# Reading a minibinder interface on an FeS cluster biogenesis protein

A glutamate on a short helix stands out at this site, collecting hydrogen bonds from the beginning of the binder's third helix. It belongs to our target, an FeS cluster biogenesis domain-containing protein, and the binder is a 65-residue helical miniprotein. All structures and binding changes here are a computer model's predictions, not experimental observations.

Target sequence: MQIHFDEGATEKIQPHLGDDKKLLLTFEDGVGPYSQHAMIHMQVQFSLNVVKASDPATDYDTEIDSNLGPILIKGYSQEDLNAHMNVHFNKTLNTLVLSGDGGDIDTNMGFIDFTEANGVRNNPAR

Starting binder: LNITEEQRKRAEEVVREILALLKEGNKSKEVKEALRKAKSSKVIRYVYILLYELGFEEEIERVFQ

Predicted structure:
């Protein structure tokens, strides 16, 4: 299982990466410290998250490959993922699109850097 | 949503636990822990389907506020 980030997506995400950080793909089901909400309208939704390497990720028990390095996922969320995936940046809508072998998975995938001052950790609305 | 009989029974068990916690009130941590027991995206989706059909959408959304 692997994700390829296109040039536009890489430009948005790569500045947030570092040796002291890890990249998560969060199934937005309300499970774990980084899920932002319950499932909305029964829709499959994902968020890409940057956290400190030292931050807890006990629900993220599966690693997948990408051109930006390893990504941790909740292993059971593979039921809604594909063997070959892409992240595309839609410049017109200013959105990240997660797609797989069967088409689009999430046409408005979230991106949250929890290590920034404006991240959810530093602004805990939930 | 295509789920097995075992998955359906697991979802119903999780729903019963969540409903009991919602009745007690102030159990948001325990509700989140109960969701973790589903251990399947299909089971979790069915849990939310059941909770919303039973009319608990607003209560569930408050858990994540």
């Amino acid at each position: 299982m692997q994700i390829h980030f296109d040039e536009g997506a890489t430009e948005k995400i790569q500045p947030h990466l570092g040796d002291d950080k890890k990249l998560l793909l969060t199934f937005e089901d309300g499970v774990g410290p980084y899920s932002q909400h319950a499932m909305i309208h029964m829709q499959v939704q994902f968020s890409l998250n940057v956290v400190k390497a030292s931050d807890p990720a006990t629900d993220y028990d599966t690693e997948i490959d990408s051109n930006l390095g390893p990504i941790l996922i909740k292993g059971y969320s593979q039921e809604d993922l594909n063997a070959h995936m892409n992240v595309h940046f839609n410049k017109t809508l200013n959105t990240l699109v997660l797609s797989g072998d069967g088409g689009d998975i999430d046409t408005n995938m979230g991106f949250i850097d929890f290590t920034e001052a404006n991240g959810v950790r530093n602004n805990p609305a939930r | 949503l295509n789920i097995t009989e075992e998955q359906r029974k697991r979802a119903e068990e999780v729903v019963r636990e969540i409903l009991a916690l919602l009745k007690e009130g102030n159990k948001s941590k325990e509700v989140k822990e109960a969701l973790r027991k589903a251990k399947s995206s299909k089971v979790i989706r069915y849990v939310y389907i059941l909770l919303y059909e039973l009319g608990f959408e607003e209560e569930i959304e408050r858990v994540f506020q």

That glutamate is target E79, and nearby lie D80, D29 and a loop carrying M39 and M42. Every substitution is in the binder, and each mutant is compared with the baseline, meaning the best design so far.

## 1. L35->W

Binder L35, in helix 2, only grazes target D29 and V31. With tryptophan there, the design is expected to be a much weaker binder. No reliable pose emerges, so the reason is a guess: the indole may be too large for this margin of the interface.

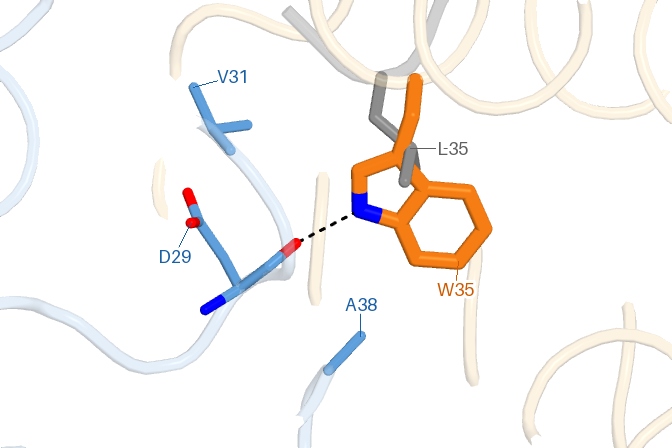
L35->W near target D29, V31 and A38, with the old side chain gray, the new one orange and target residues blue. Throughout, dashed lines are the polar contacts of just the one model drawn; some don't hold up in repeat predictions, and the text doesn't count them.

## 2. R36->E

Next along helix 2, R36 rests against target V31 and D59 and forms a salt bridge with the latter. The calculation disfavors glutamate. The complex is too uncertain to read contacts from, but reversing the charge probably turns attraction to D59 into repulsion.

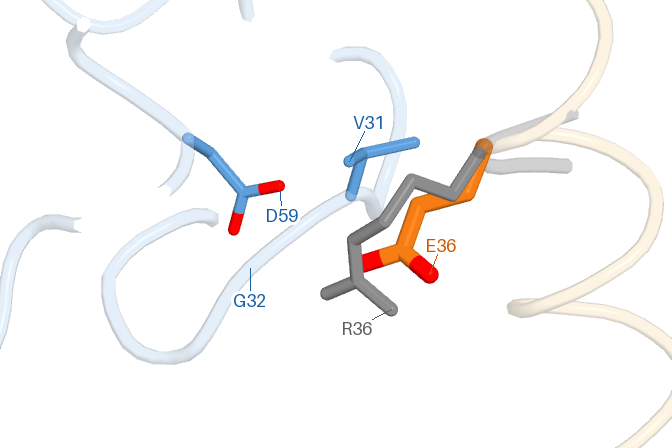
R36->E with target V31, G32 and D59.

## 3. K39->Y

K39 sits in the binder loop before helix 3 and just brushes target Y76. The tyrosine mutant is expected to bind more weakly, and it has no dependable pose. Losing a positive charge near an acidic surface may matter, though such a faint original contact explains little.

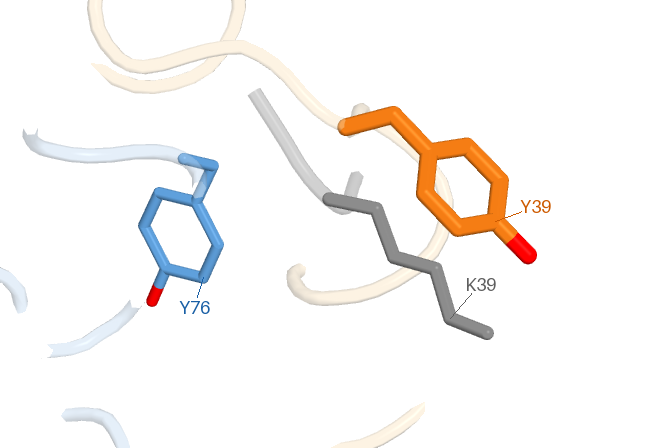
K39->Y beside target Y76.

## 4. S40->E

In the same loop, S40 hydrogen-bonds to target E79. Glutamate is strongly disfavored by the calculation, which cannot place this binder with confidence. A small hydroxyl donor suits a carboxylate partner, whereas a second carboxylate would likely repel it.

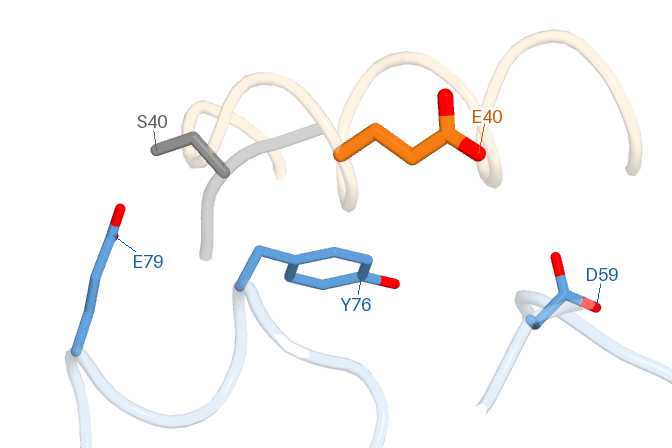
S40->E laid onto the earlier design's pose, with target D59, Y76 and E79.

## 5. Y48->K

Y48, in helix 3, lies against target D29, A38 and M39 and hydrogen-bonds to the D29 backbone. Lysine gives what is expected to be a weaker binder, with no trustworthy pose. A positive charge near D29 sounds attractive, but a flexible chain probably cannot replace the ring's broad packing surface.

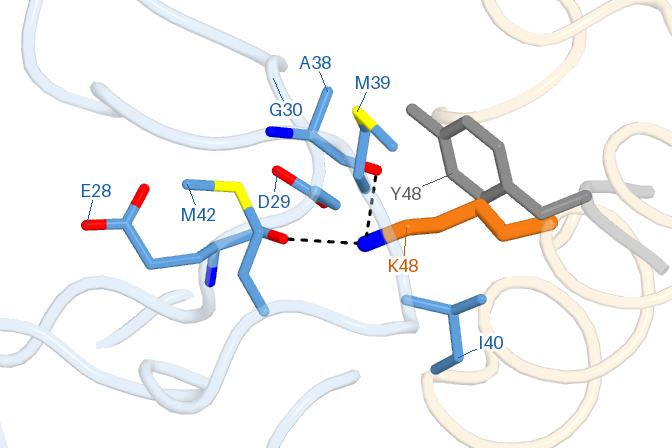
Y48->K among target E28, D29, G30, A38, M39, I40 and M42.

## 6. L35->M

Methionine now replaces the leucine that skims target D29 and V31. The calculation disfavors it, though less severely than tryptophan, and again the docking is uncertain. Since methionine is close to leucine in size, bulk cannot be the whole story. Leucine's shape may help support the binder's own fold.

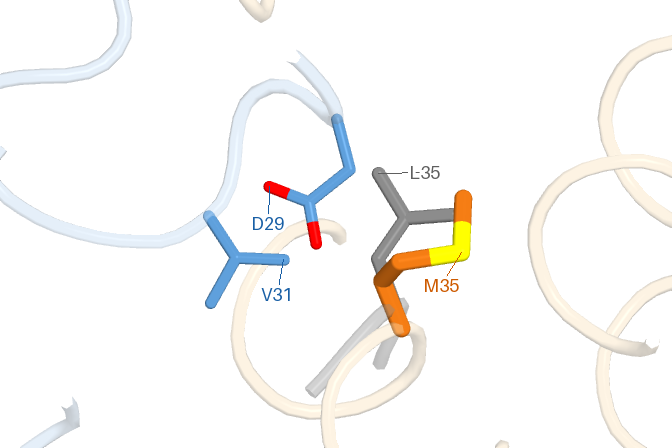
L35->M next to target D29 and V31.

## 7. Y48->L

This time leucine takes over from the tyrosine that covers target D29, A38 and M39. The mutant is expected to be a far weaker binder, and no convincing complex is found. Hydrophobicity alone seems insufficient: leucine is shorter, is not flat and cannot hydrogen-bond to the D29 backbone.

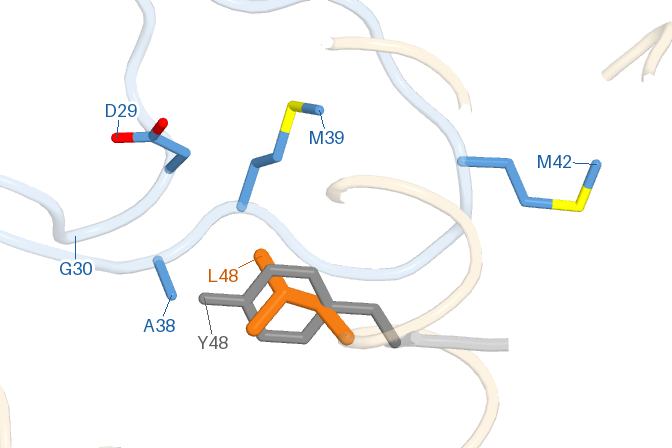
Y48->L with target D29, G30, A38, M39 and M42.

## 8. S41->Y

S41, at the start of helix 3, touches target F27 and hydrogen-bonds to E79 and D80, with its backbone also engaging E79. The calculation heavily disfavors tyrosine. No pose is credible enough to inspect, but the ring probably cannot fit where serine approaches the target so closely.

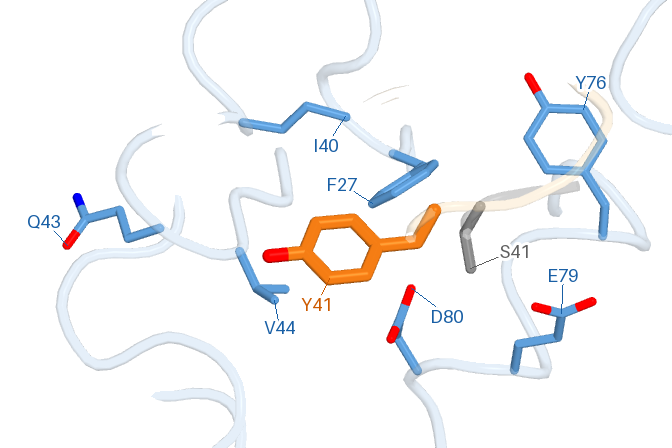
S41->Y amid target F27, I40, Q43, V44, Y76, E79 and D80.

## 9. S41->W

Tryptophan is tried in place of that same serine, tucked among target F27, E79 and D80. A much weaker binder is expected, again without a settled pose. Both aromatics suggest a tight space that needs a small polar side chain.

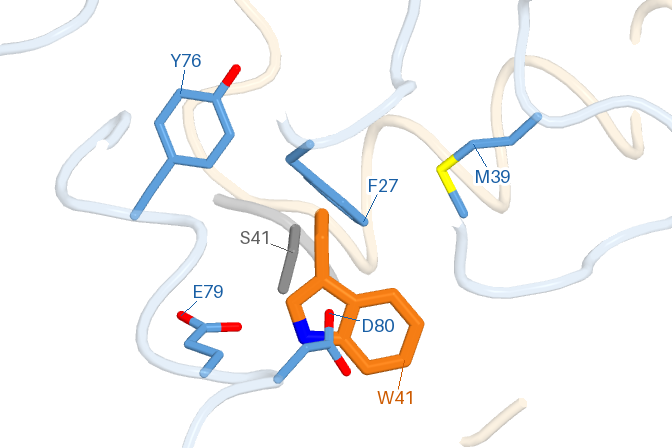
S41->W with target F27, M39, Y76, E79 and D80.

## 10. K42->Y

Binder K42, in helix 3, contacts target E79 through a backbone hydrogen bond. Tyrosine is strongly favored by the calculation, and this mutant becomes the baseline.

The new ring lies against E79. Elsewhere, binder Y48 picks up target M42, while binder I44 loses target Y76. The lysine made no steady salt bridge, so the substitution may trade a little-used charge for useful packing.

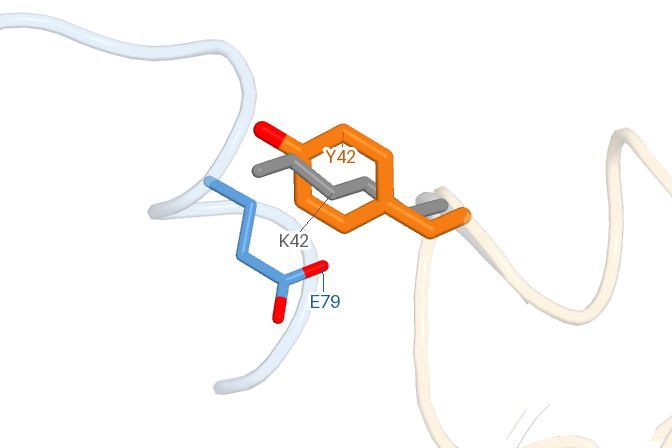
K42->Y beside target E79.

## 11. S28->V

S28, in helix 2, has no persistent contact with the target. The valine mutant is expected to be a weaker binder, so serine stays. Valine makes no lasting contact either, and binder I44 regains target Y76. The contacts do not explain the decline, although valine may suit this part of the binder's fold less well.

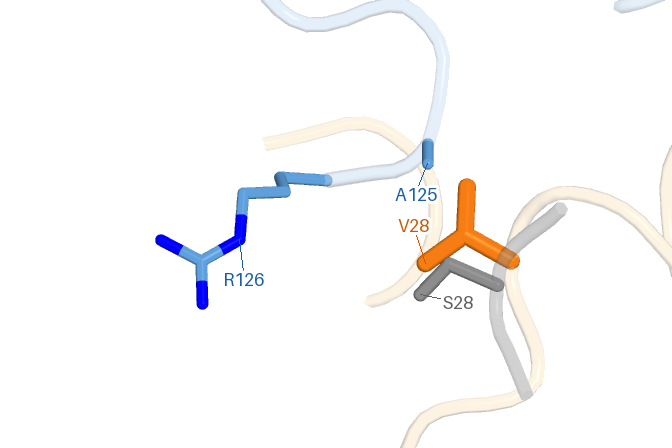
S28->V with target A125 and R126.

## 12. I49->Y

I49, in helix 3, leans on target M42. The calculation favors tyrosine, and it joins Y42 in the baseline.

Y49 keeps the same partner, while binder Y48 loses its M42 contact and S41 gives up its side-chain hydrogen bond to target E79. Methionine often packs well against aromatic rings, so a better fit to M42 may outweigh those losses.

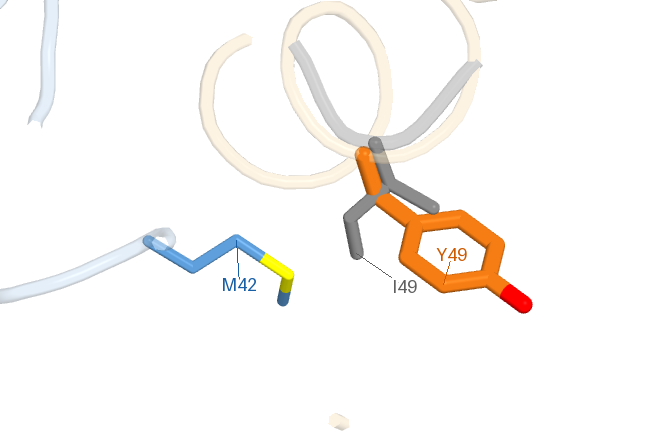
I49->Y against target M42.

## 13. Y42->K

This substitution restores lysine where binder Y42 rests on target E79, keeping Y49. The result is expected to be a weaker binder, and tyrosine is retained. K42 makes only its backbone hydrogen bond to E79, which fits the idea that packing is the ring's contribution.

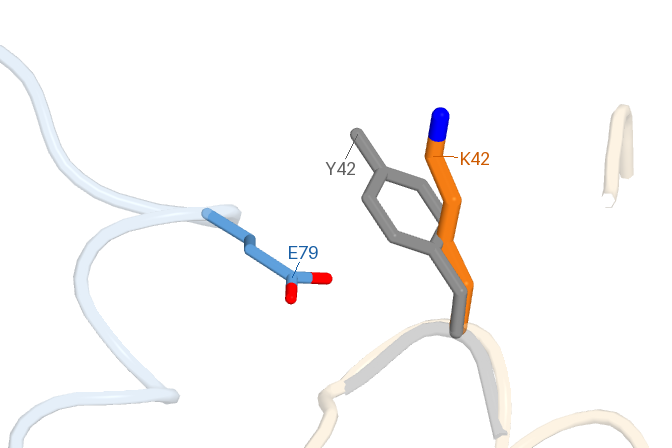
Y42->K beside target E79.

## 14. V47->T

V47 belongs to helix 3 but has no steady target partner. With the similarly shaped, more polar threonine, the design is expected to be a stronger binder, and T47 is carried forward.

T47 has no steady partner either. However, binder L1 now reaches target M42, Q7 hydrogen-bonds to E79, and S41 hydrogen-bonds to the Y76 backbone. The effect is presumably indirect, perhaps a small shift in how the binder's helices sit.

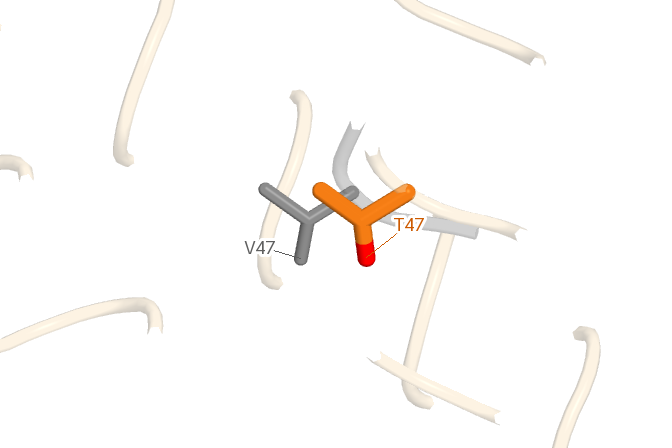
V47->T, with no target residue close enough to be drawn.

## 15. Y42->K

Lysine is tested again, now with T47 present. In this baseline, binder Y42 packs against target E79 and D80 and shares backbone-mediated hydrogen bonds with E79. The calculation rates the two designs about equal, and the baseline keeps tyrosine.

Here K42 both hydrogen-bonds to E79 through its backbone and packs against it. Lysine apparently supplies enough packing in this setting, so tyrosine's advantage depends on the surrounding design.

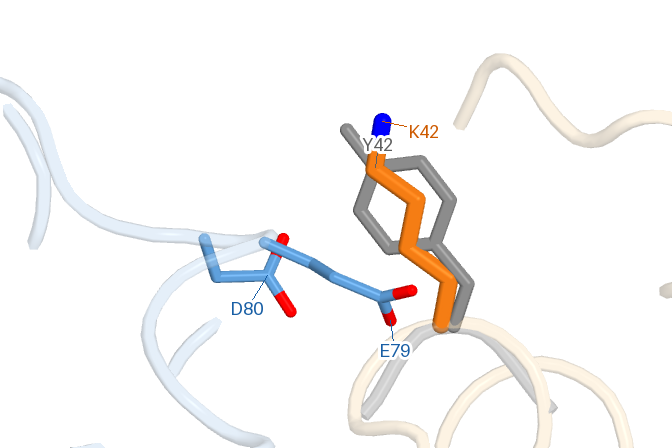
Y42->K in the T47 design, with target E79 and D80.

## 16. Y48->F

Phenylalanine removes just the hydroxyl from Y48, which packs on target D29, A38 and M39 and bonds to the D29 backbone. The calculation disfavors the mutant, so Y48 stays.

F48 keeps the packing but loses the hydrogen bond. Binder I44 also comes off D29 and F64 off Q36 and H37, while L35 gains V31. Unlike lysine and leucine, tried on the starting design, the ring retains a defined pose. The hydroxyl likely helps align this side of the interface.

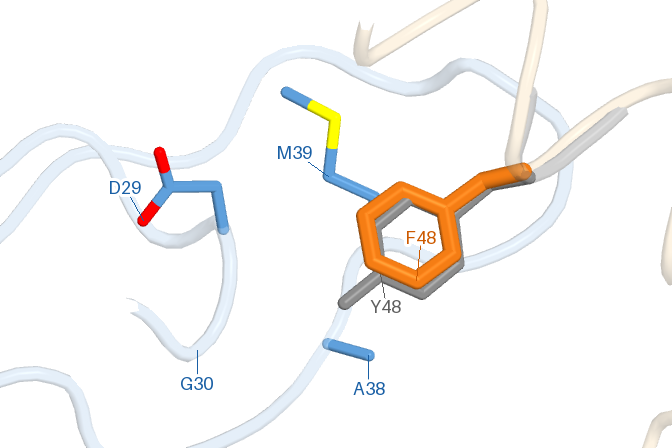
Y48->F with target D29, G30, A38 and M39.

## 17. Y52->R

Further along helix 3, Y52 hydrogen-bonds to the backbone of target M39 and lies against I40 and H41. Arginine is expected to make a weaker binder and is not kept.

R52 touches only I40. Binder E57 and I60 also reach I40, but R45 loses its M39 packing and its bond to the M42 backbone, and F64 loses Q36. This uncharged stretch of loop seems better served by a rigid ring with a well-placed hydroxyl.

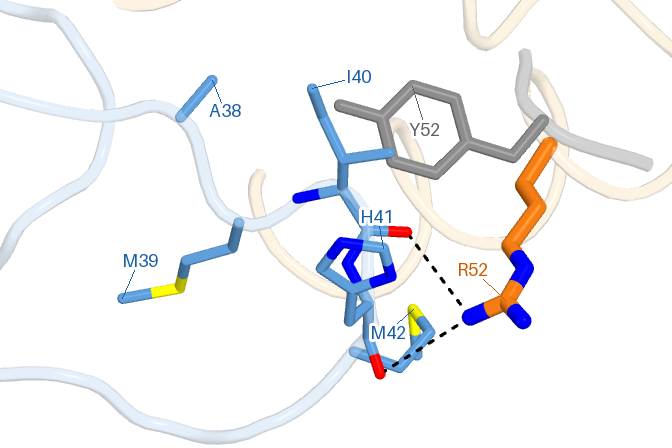
Y52->R along target A38, M39, I40, H41 and M42.

## What this target wants

The best design combines K42->Y, I49->Y and V47->T. It has a confidently modelled interface and is expected to be a much stronger binder than the start.

Final binder: LNITEEQRKRAEEVVREILALLKEGNKSKEVKEALRKAKSSYVIRYTYYLLYELGFEEEIERVFQ

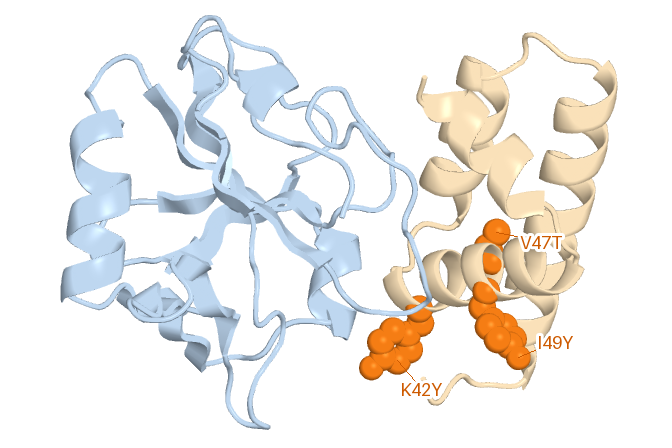
The final complex, with the target pale blue, the binder pale orange and side chains that differ from the start as orange spheres.

At the acidic patch, the predictions favor small hydroxyl side chains at binder positions 40 and 41, hydrogen-bonding around target E79 and D80. Position 42 does well when it packs on E79, which tyrosine does more consistently than lysine. Binder R36 pairs with target D59, and R45, never substituted here, pairs with D80 while packing on F27, M39, M42 and V44.

Along the target's loops, they favor tyrosines at binder positions 48, 49 and 52. Y48 and Y52 combine ring packing with hydrogen bonds to the backbones of D29 and M39, respectively, while Y49 covers M42. Behind the interface, threonine is preferred to valine at 47.

The calculations argue against acids at binder positions 36 and 40, large aromatics at 41, and giving up the tyrosine at 48 or 52. They also favor leaving S28, L35 and K39 alone, since having little target contact does not make a position free to change.